The binder covered a largely helical surface of the Helicobacter ribonuclease P protein component, together with a loop near the end of the chain. Charged side chains lay there among aromatic and aliphatic ones. The binder was a nanobody, numbered here sequentially along its chain. All structures and binding outcomes below were computed rather than measured.

Target sequence: MKLDSLKTKLEFDFVYKNAKKFFYKHFILYALRISHHQPPHFRDKKILQSIQSRKAAIYLGFSISRKIGKANKRNLLKRRIKAIVYENSAHYEGLIFIFVAKDGATSLAFPMLKRDVLSAFTRAYDMLCFPSQKSSLKKRYECY

Starting nanobody: EVQLVESGGGLVQAGGSLRLSCVASGITISKNVTAWYRQPPGNERDWVATILEDIEILADSVKGRFTVSRDNAKNTLYLQMNSLEPEDTATYYCWDKKNKIWGQGTLVTVSS

The two are predicted to dock like this:
């Protein structure tokens, strides 16, 4: 399973513009389905193609302001979220995520962080990626 | 071999409660990601609830009214539906993500 990061401001801006938002007490999760997104503008299509060329199953970006905590606590938060997502990566394939930290995110105990992260990422997947059904139309919502 | 069988559907008045069961055979439900979906008459299937590592994950439309759980000894997934509304009328399906298997569905009708 390959987990990659978002790399550029253009990639972050693209996801913010097009993603569905999932609100939690200590963070917002942006989630965007890769394989079925059809951007209307040529520039946005190029950005999506650039992301897809890295051939990762999951893309994860972080927006964690200096106001949220000290550098070591922000880095610990990132490492914990990456670990949780990686351990459950089979459940999240085909999505681009941005995790936006809110006040208190760096102070969450690991069991509480894990519960919220699993809830947010799984909810995003289940809402955006629909299980395959026999149909005359293409499965626009299936992430595989 | 692998089978999911839903039961517990029926007719209920608005404000009422029902408990749906999904009995699995040929798989161990505690080791899988399992979910409830529903298909209202004339519409596409919508996600309702998922259980992952015993964490209950619910769609916004059912939060506070529905709960999802499982009984590993009986290899059964449950959906407890409270404060039912007419828009909850649908055929409810159990889904196993690992094996990509649907159950046959159980019809829930909520009358006003």
């Amino acid at each position: 399973m390959k987990l990659d990061s978002l790399k550029t401001k253009l990639e972050f801006d693209f996801v913010y513009k097009n993603a569905k938002k999932f609100f939690y007490k200590h963070f917002i999760l942006y989630a965007l389905r890769i394989s079925h997104h059809q951007p209307p503008h040529f520039r946005d299509k190029k950005i999506l193609q650039s992301i897809q060329s890295r051939k990762a199953a999951i893309y994860l970006g972080f927006s964690i302001s200096r106001k949220i905590g000290k550098a070591n606590k922000r880095n610990l938060l990132k490492r914990r979220i990456k670990a949780i997502v990686y351990e459950n990566s089979a459940h999240y394939e085909g999505l681009i995520f941005i995790f936006v930290a809110k006040d208190g995110a760096t102070s969450l105990a690991f069991p509480m962080l894990k519960r919220d992260v699993l809830s947010a990422f799984t909810r995003a997947y289940d809402m955006l990626c629909f299980p395959s059904q026999k149909s005359s139309l293409k499965k626009r919502y299936e992430c595989y | 071999e692998v089978q999911l069988v839903e039961s517990g559907g029926g007719l209920v008045q608005a404000g009422g409660s029902l408990r749906l069961s999904c009995v699995a055979s040929g798989i161990t439900i505690s080791k899988n990601v399992t979910a409830w979906y529903r298909q209202p008459p004339g519409n596409e299937r919508d996600w309702v609830a998922t259980i992952l590592e015993d964490i209950e994950i619910l769609a916004d439309s059912v939060k506070g009214r529905f709960t999802v759980s499982r009984d590993n000894a009986k290899n059964t997934l449950y959906l407890q539906m409270n404060s039912l509304e007419p828009e909850d009328t649908a055929t409810y399906y159990c889904w196993d993500k690992k094996n990509k298997i649907w159950g046959q569905g159980t019809l829930v009708t909520v009358s006003s």

The nanobody's CDR2 lay along the target helix from Lys114 to Asp126, flanked by contacts from CDR1, CDR3 and the framework. Each round made one edit to the baseline, the best design up to that point.

The first round changed Leu52 to Ile in CDR2, where the leucine had packed against the target's Leu118. Predicted binding increased, and the edit was carried forward. Ile52 only grazed the target's Asn88, His91, Tyr92, Leu118 and Thr122, but the binder's Glu53 now rested on Leu118, and its Leu58 backbone hydrogen-bonded to Arg123. Branching closer to the backbone may have helped the surrounding loop settle.

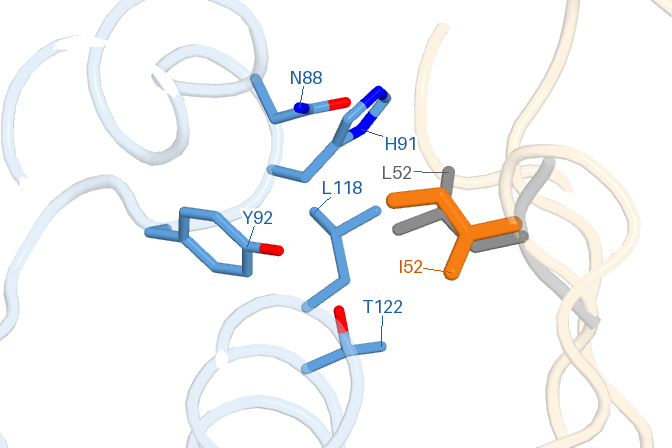
Leu52 to Ile near the target's His91, Leu118 and Thr122, with the old side chain gray, the new one orange and target residues blue. In every panel, a dashed line is a polar contact in that particular model; the text goes by what most predictions agree on, which may be fewer bonds.

Next came Val33 to Arg, replacing a CDR1 residue that leaned on the target's His91. The nanobody was predicted to grip less well. Arg33 reached Thr122 and Tyr125 and formed a salt bridge with Asp126, but the binder's Lys97 lost its own bridge to that aspartate, and Thr50 and Glu53 lost packing. The arginine seemed to displace existing interactions rather than add to them.

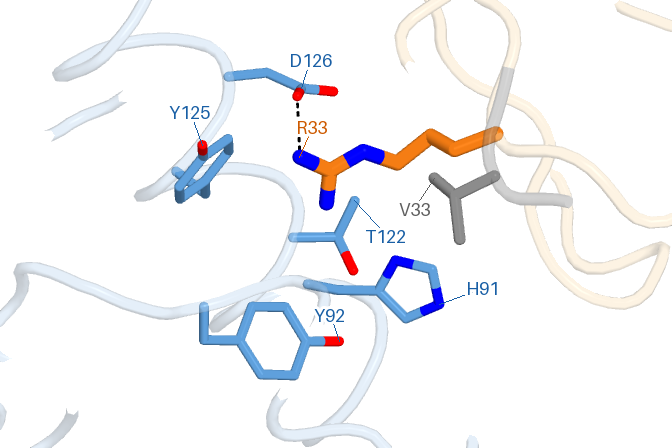
Val33 to Arg, with the target's His91, Thr122, Tyr125 and Asp126.

Ile55 to Lys altered a CDR2 side chain that lay against the target's Arg115 and Leu118. The model showed a large regression from the baseline. No reliable bound arrangement emerged, but a positive charge would plausibly have been unwelcome beside an arginine and a leucine.

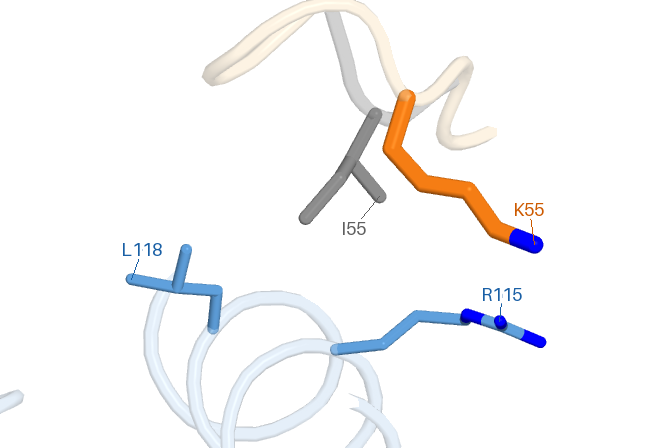
Ile55 to Lys, overlaid on the earlier pose beside the target's Arg115 and Leu118.

In CDR2, Thr50 packed on the target's Thr122 and hydrogen-bonded to Asp126. Changing Thr50 to Leu strongly disfavored predicted binding. The variant could not be placed with confidence. Leucine was bulkier and had no hydroxyl to offer the aspartate, and either difference could have mattered.

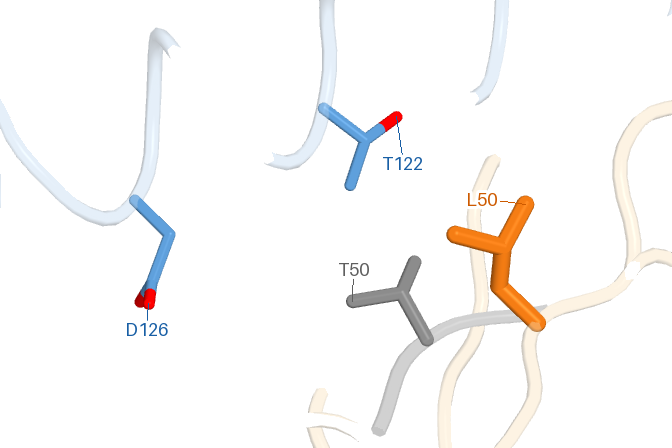
Thr50 to Leu, with the target's Thr122 and Asp126.

Thr50 to Asn put a polar amide at the same site between Thr122 and Asp126. The computed outcome was a large loss of binding. Asn50 still touched Thr122 but made no hydrogen bond to Asp126. The binder's Lys97 traded its bridge to Asp126 for a bond to the His91 backbone, while Trp47 and Glu53 lost packing. Polarity alone was apparently insufficient, and the site seemed to need threonine's compact shape and well-placed hydroxyl.

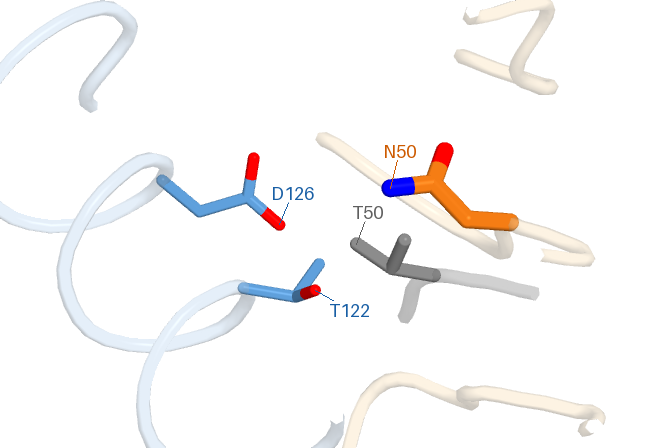
Thr50 to Asn, with the target's Thr122 and Asp126.

The following round changed Ile57 to Phe, at a CDR2 position nestled against the target's Ser119, Thr122 and Arg123. The predicted outlook for binding was strongly negative. No dependable pose was found, perhaps because a rigid ring could not fit so close to the helix.

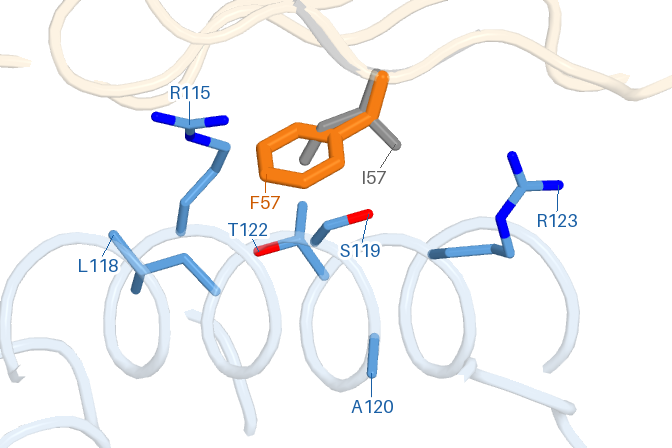
Ile57 to Phe, overlaid on the earlier pose near the target's Ser119, Thr122 and Arg123.

Ile55 to Thr returned to the contact with the target's Arg115 and Leu118. Predicted binding decreased. Thr55 held no lasting contact, and the binder's Leu58 backbone lost its bond to Arg123. Threonine kept the branched shape but probably offered too little nonpolar surface.

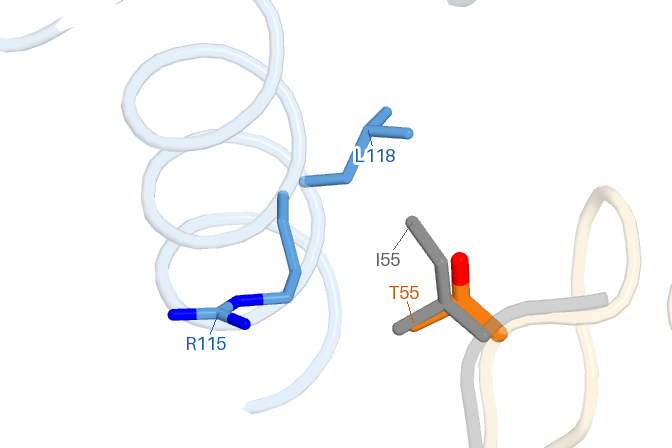
Ile55 to Thr, with the target's Arg115 and Leu118.

Ile57 to Tyr again replaced the side chain lying on the target's Ser119, Thr122 and Arg123. In the model, this nanobody gripped far worse. As with phenylalanine, its placement was uncertain, suggesting that a hydroxyl could not make up for the bulk of the ring.

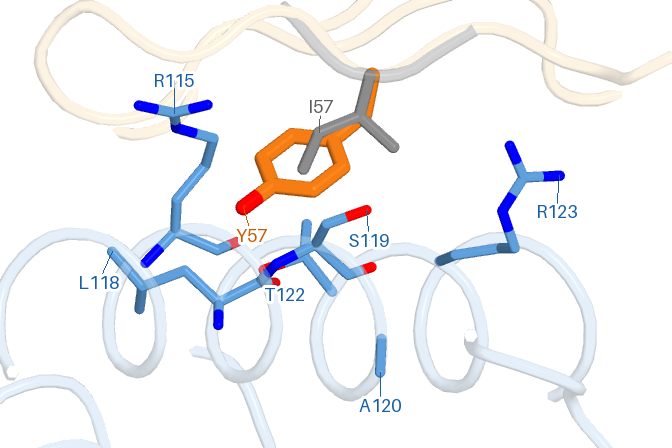
Ile57 to Tyr, overlaid on the earlier pose near the target's Ser119, Thr122 and Arg123.

Ile55 to Val shortened the side chain touching the target's Arg115 and Leu118. Predicted binding was about level with the baseline, which stayed in place. Val55 retained only the Arg115 contact, and the framework's Tyr37 left the target's Phe130. Since valine and threonine are similar in size, nonpolar character seemed more important here than reach.

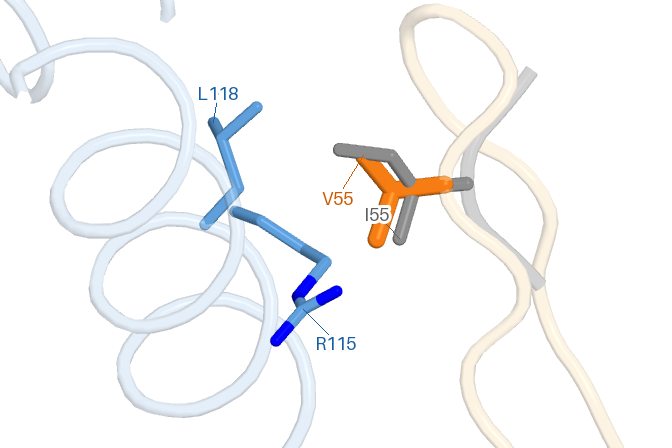
Ile55 to Val, with the target's Arg115 and Leu118.

Ile57 to Val made the same shortening against the target's Ser119, Thr122 and Arg123. The edit favored predicted binding and joined the baseline. Val57 kept those contacts, and the binder's Lys97 gained a hydrogen bond to the His91 backbone, although Tyr37 lost Phe130. Together with the aromatic variants, this suggested a tight space best filled by a small side chain.

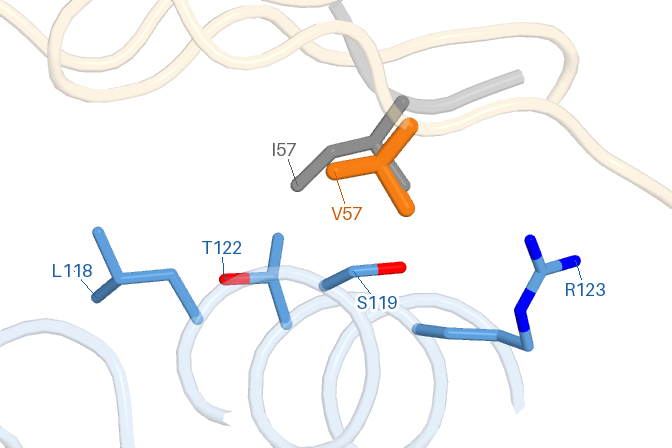
Ile57 to Val, with the target's Leu118, Ser119, Thr122 and Arg123.

Lys97 to Leu changed a CDR3 residue that packed on the target's His91 and Tyr125 and bonded to the His91 backbone. The outcome was a large loss of predicted binding. Leu97 lay against His91, Tyr92 and Tyr125, but the backbone bond was gone, the pose shifted, and the binder's Thr50 parted from Asp126. New packing elsewhere did not compensate. Lysine probably suited the site because it combined a hydrocarbon stem with a charged, hydrogen-bonding tip.

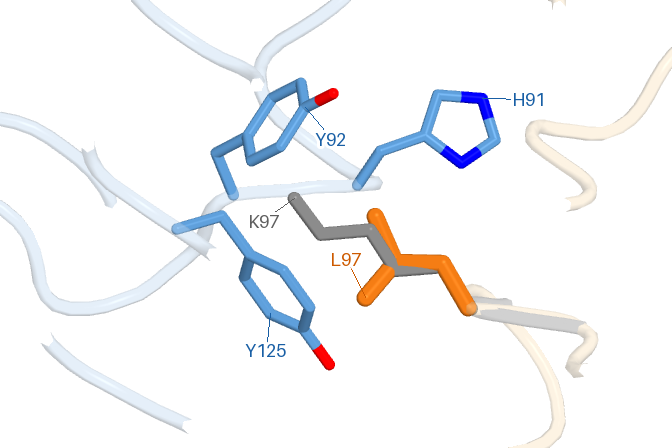
Lys97 to Leu, with the old binder overlaid on the new pose near the target's His91, Tyr92 and Tyr125.

Ile55, which in this baseline rested on the target's Arg115, was then changed to Asn. The modelled binding outlook was strongly negative. Asn55 merely brushed Arg115 and Leu118, the nanobody shifted, and its Ile52 and Leu58 lost their contacts with His91 and Arg123, respectively. This again pointed to a need for nonpolar surface at position 55.

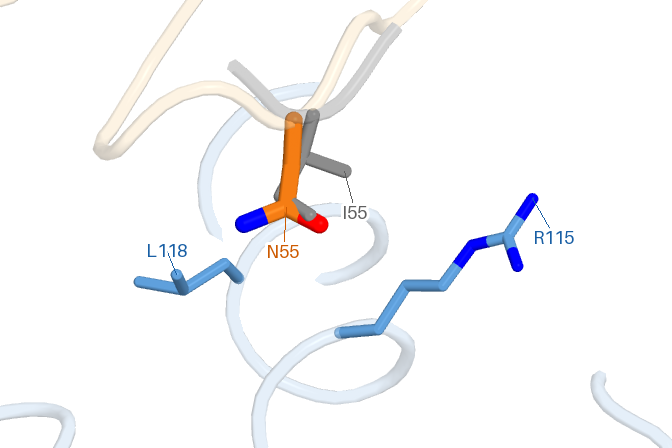
Ile55 to Asn, with the target's Arg115 and Leu118.

Leu58 to Glu involved a CDR2 residue that met the target's Arg123 through a backbone hydrogen bond. Predicted binding was essentially unchanged, and leucine stayed. Glu58 kept the bond but added no salt bridge, as might be expected where the main chain made the contact.

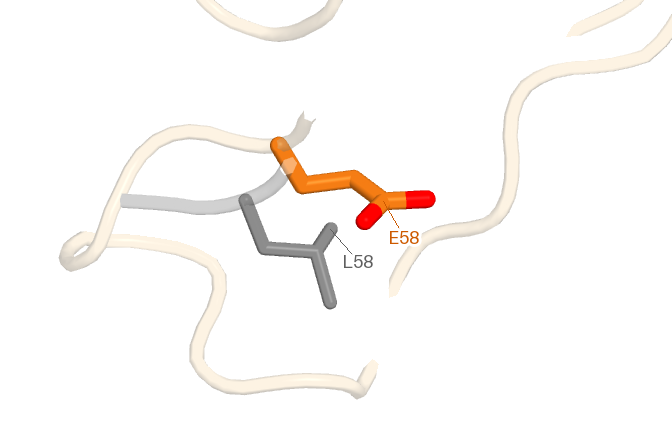
Leu58 to Glu, with no target residue close enough to be drawn.

Lys98 to Asn altered a CDR3 residue with no persistent target contact. The nanobody was predicted to grip better, and this became the baseline. Asn98 scarcely touched the target's His91, but the framework's Glu44 now packed on Lys138, and the backbone of its Arg45 bonded to Arg140. Meanwhile, Ile52 and Lys97 lost interactions with His91, and Leu58 lost its bond to Arg123. The local contacts did not explain the gain, though shedding a positive charge may have helped against this basic target.

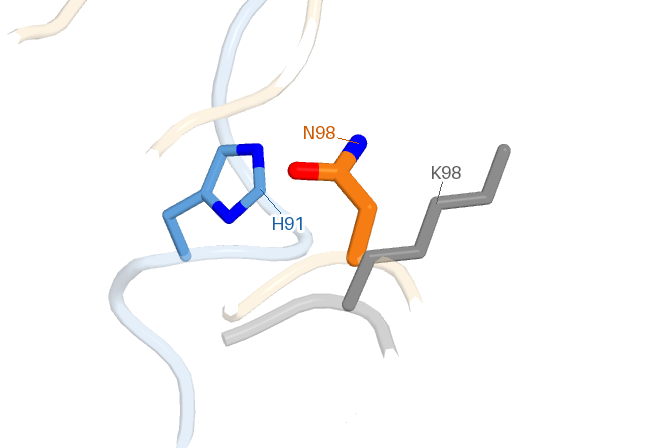
Lys98 to Asn, with the target's His91.

Leu58 to Tyr replaced a residue that now only skimmed the target's Arg123. The model indicated no real change from the baseline, and the edit was not kept. Tyr58 was just as peripheral. The framework's Arg45 and Asp46 lost their links to Arg140, while the binder's Glu53 moved away from the like-charged Glu87. The side chain at position 58 appeared to matter little.

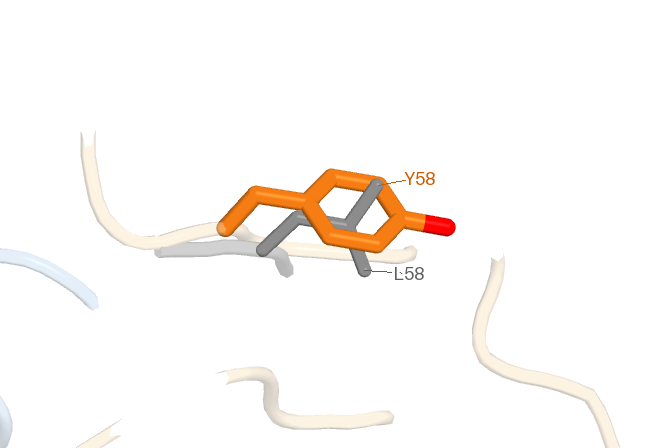
Leu58 to Tyr, with no target residue close enough to be drawn.

The best design overall carried Leu52 to Ile, Ile57 to Val and Lys98 to Asn. It was predicted to bind far better than the starting nanobody, with a confidently modelled interface.

Final nanobody: EVQLVESGGGLVQAGGSLRLSCVASGITISKNVTAWYRQPPGNERDWVATIIEDIEVLADSVKGRFTVSRDNAKNTLYLQMNSLEPEDTATYYCWDKNNKIWGQGTLVTVSS

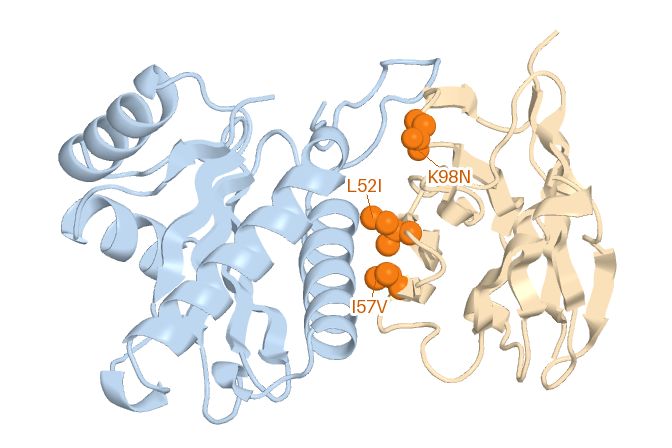
The whole final complex, with the target pale blue, the binder pale orange and side chains that differ from the start as orange spheres.

On this target, the predictions favored compact CDR2 side chains against the helix: threonine at 50 to meet Thr122 and Asp126, isoleucine at 52, isoleucine or valine at 55 beside Arg115, and valine at 57 against Ser119, Thr122 and Arg123. They also favored valine at 33 on His91, lysine at 97 within reach of Asp126, and neutral asparagine at 98, while position 58 tolerated very different side chains. Unedited residues completed the modelled interface, with Trp47 on Arg123, Asp126 and Met127, aromatic side chains around Pro131, and the acidic Glu44, Asp46, Glu53 and Asp60 paired with the target's lysines and arginines. The predictions argued against aromatic bulk at 57, polar or positively charged residues at 55, an arginine at 33 competing for Asp126, and giving up the hydrogen-bonding groups of Thr50 or Lys97.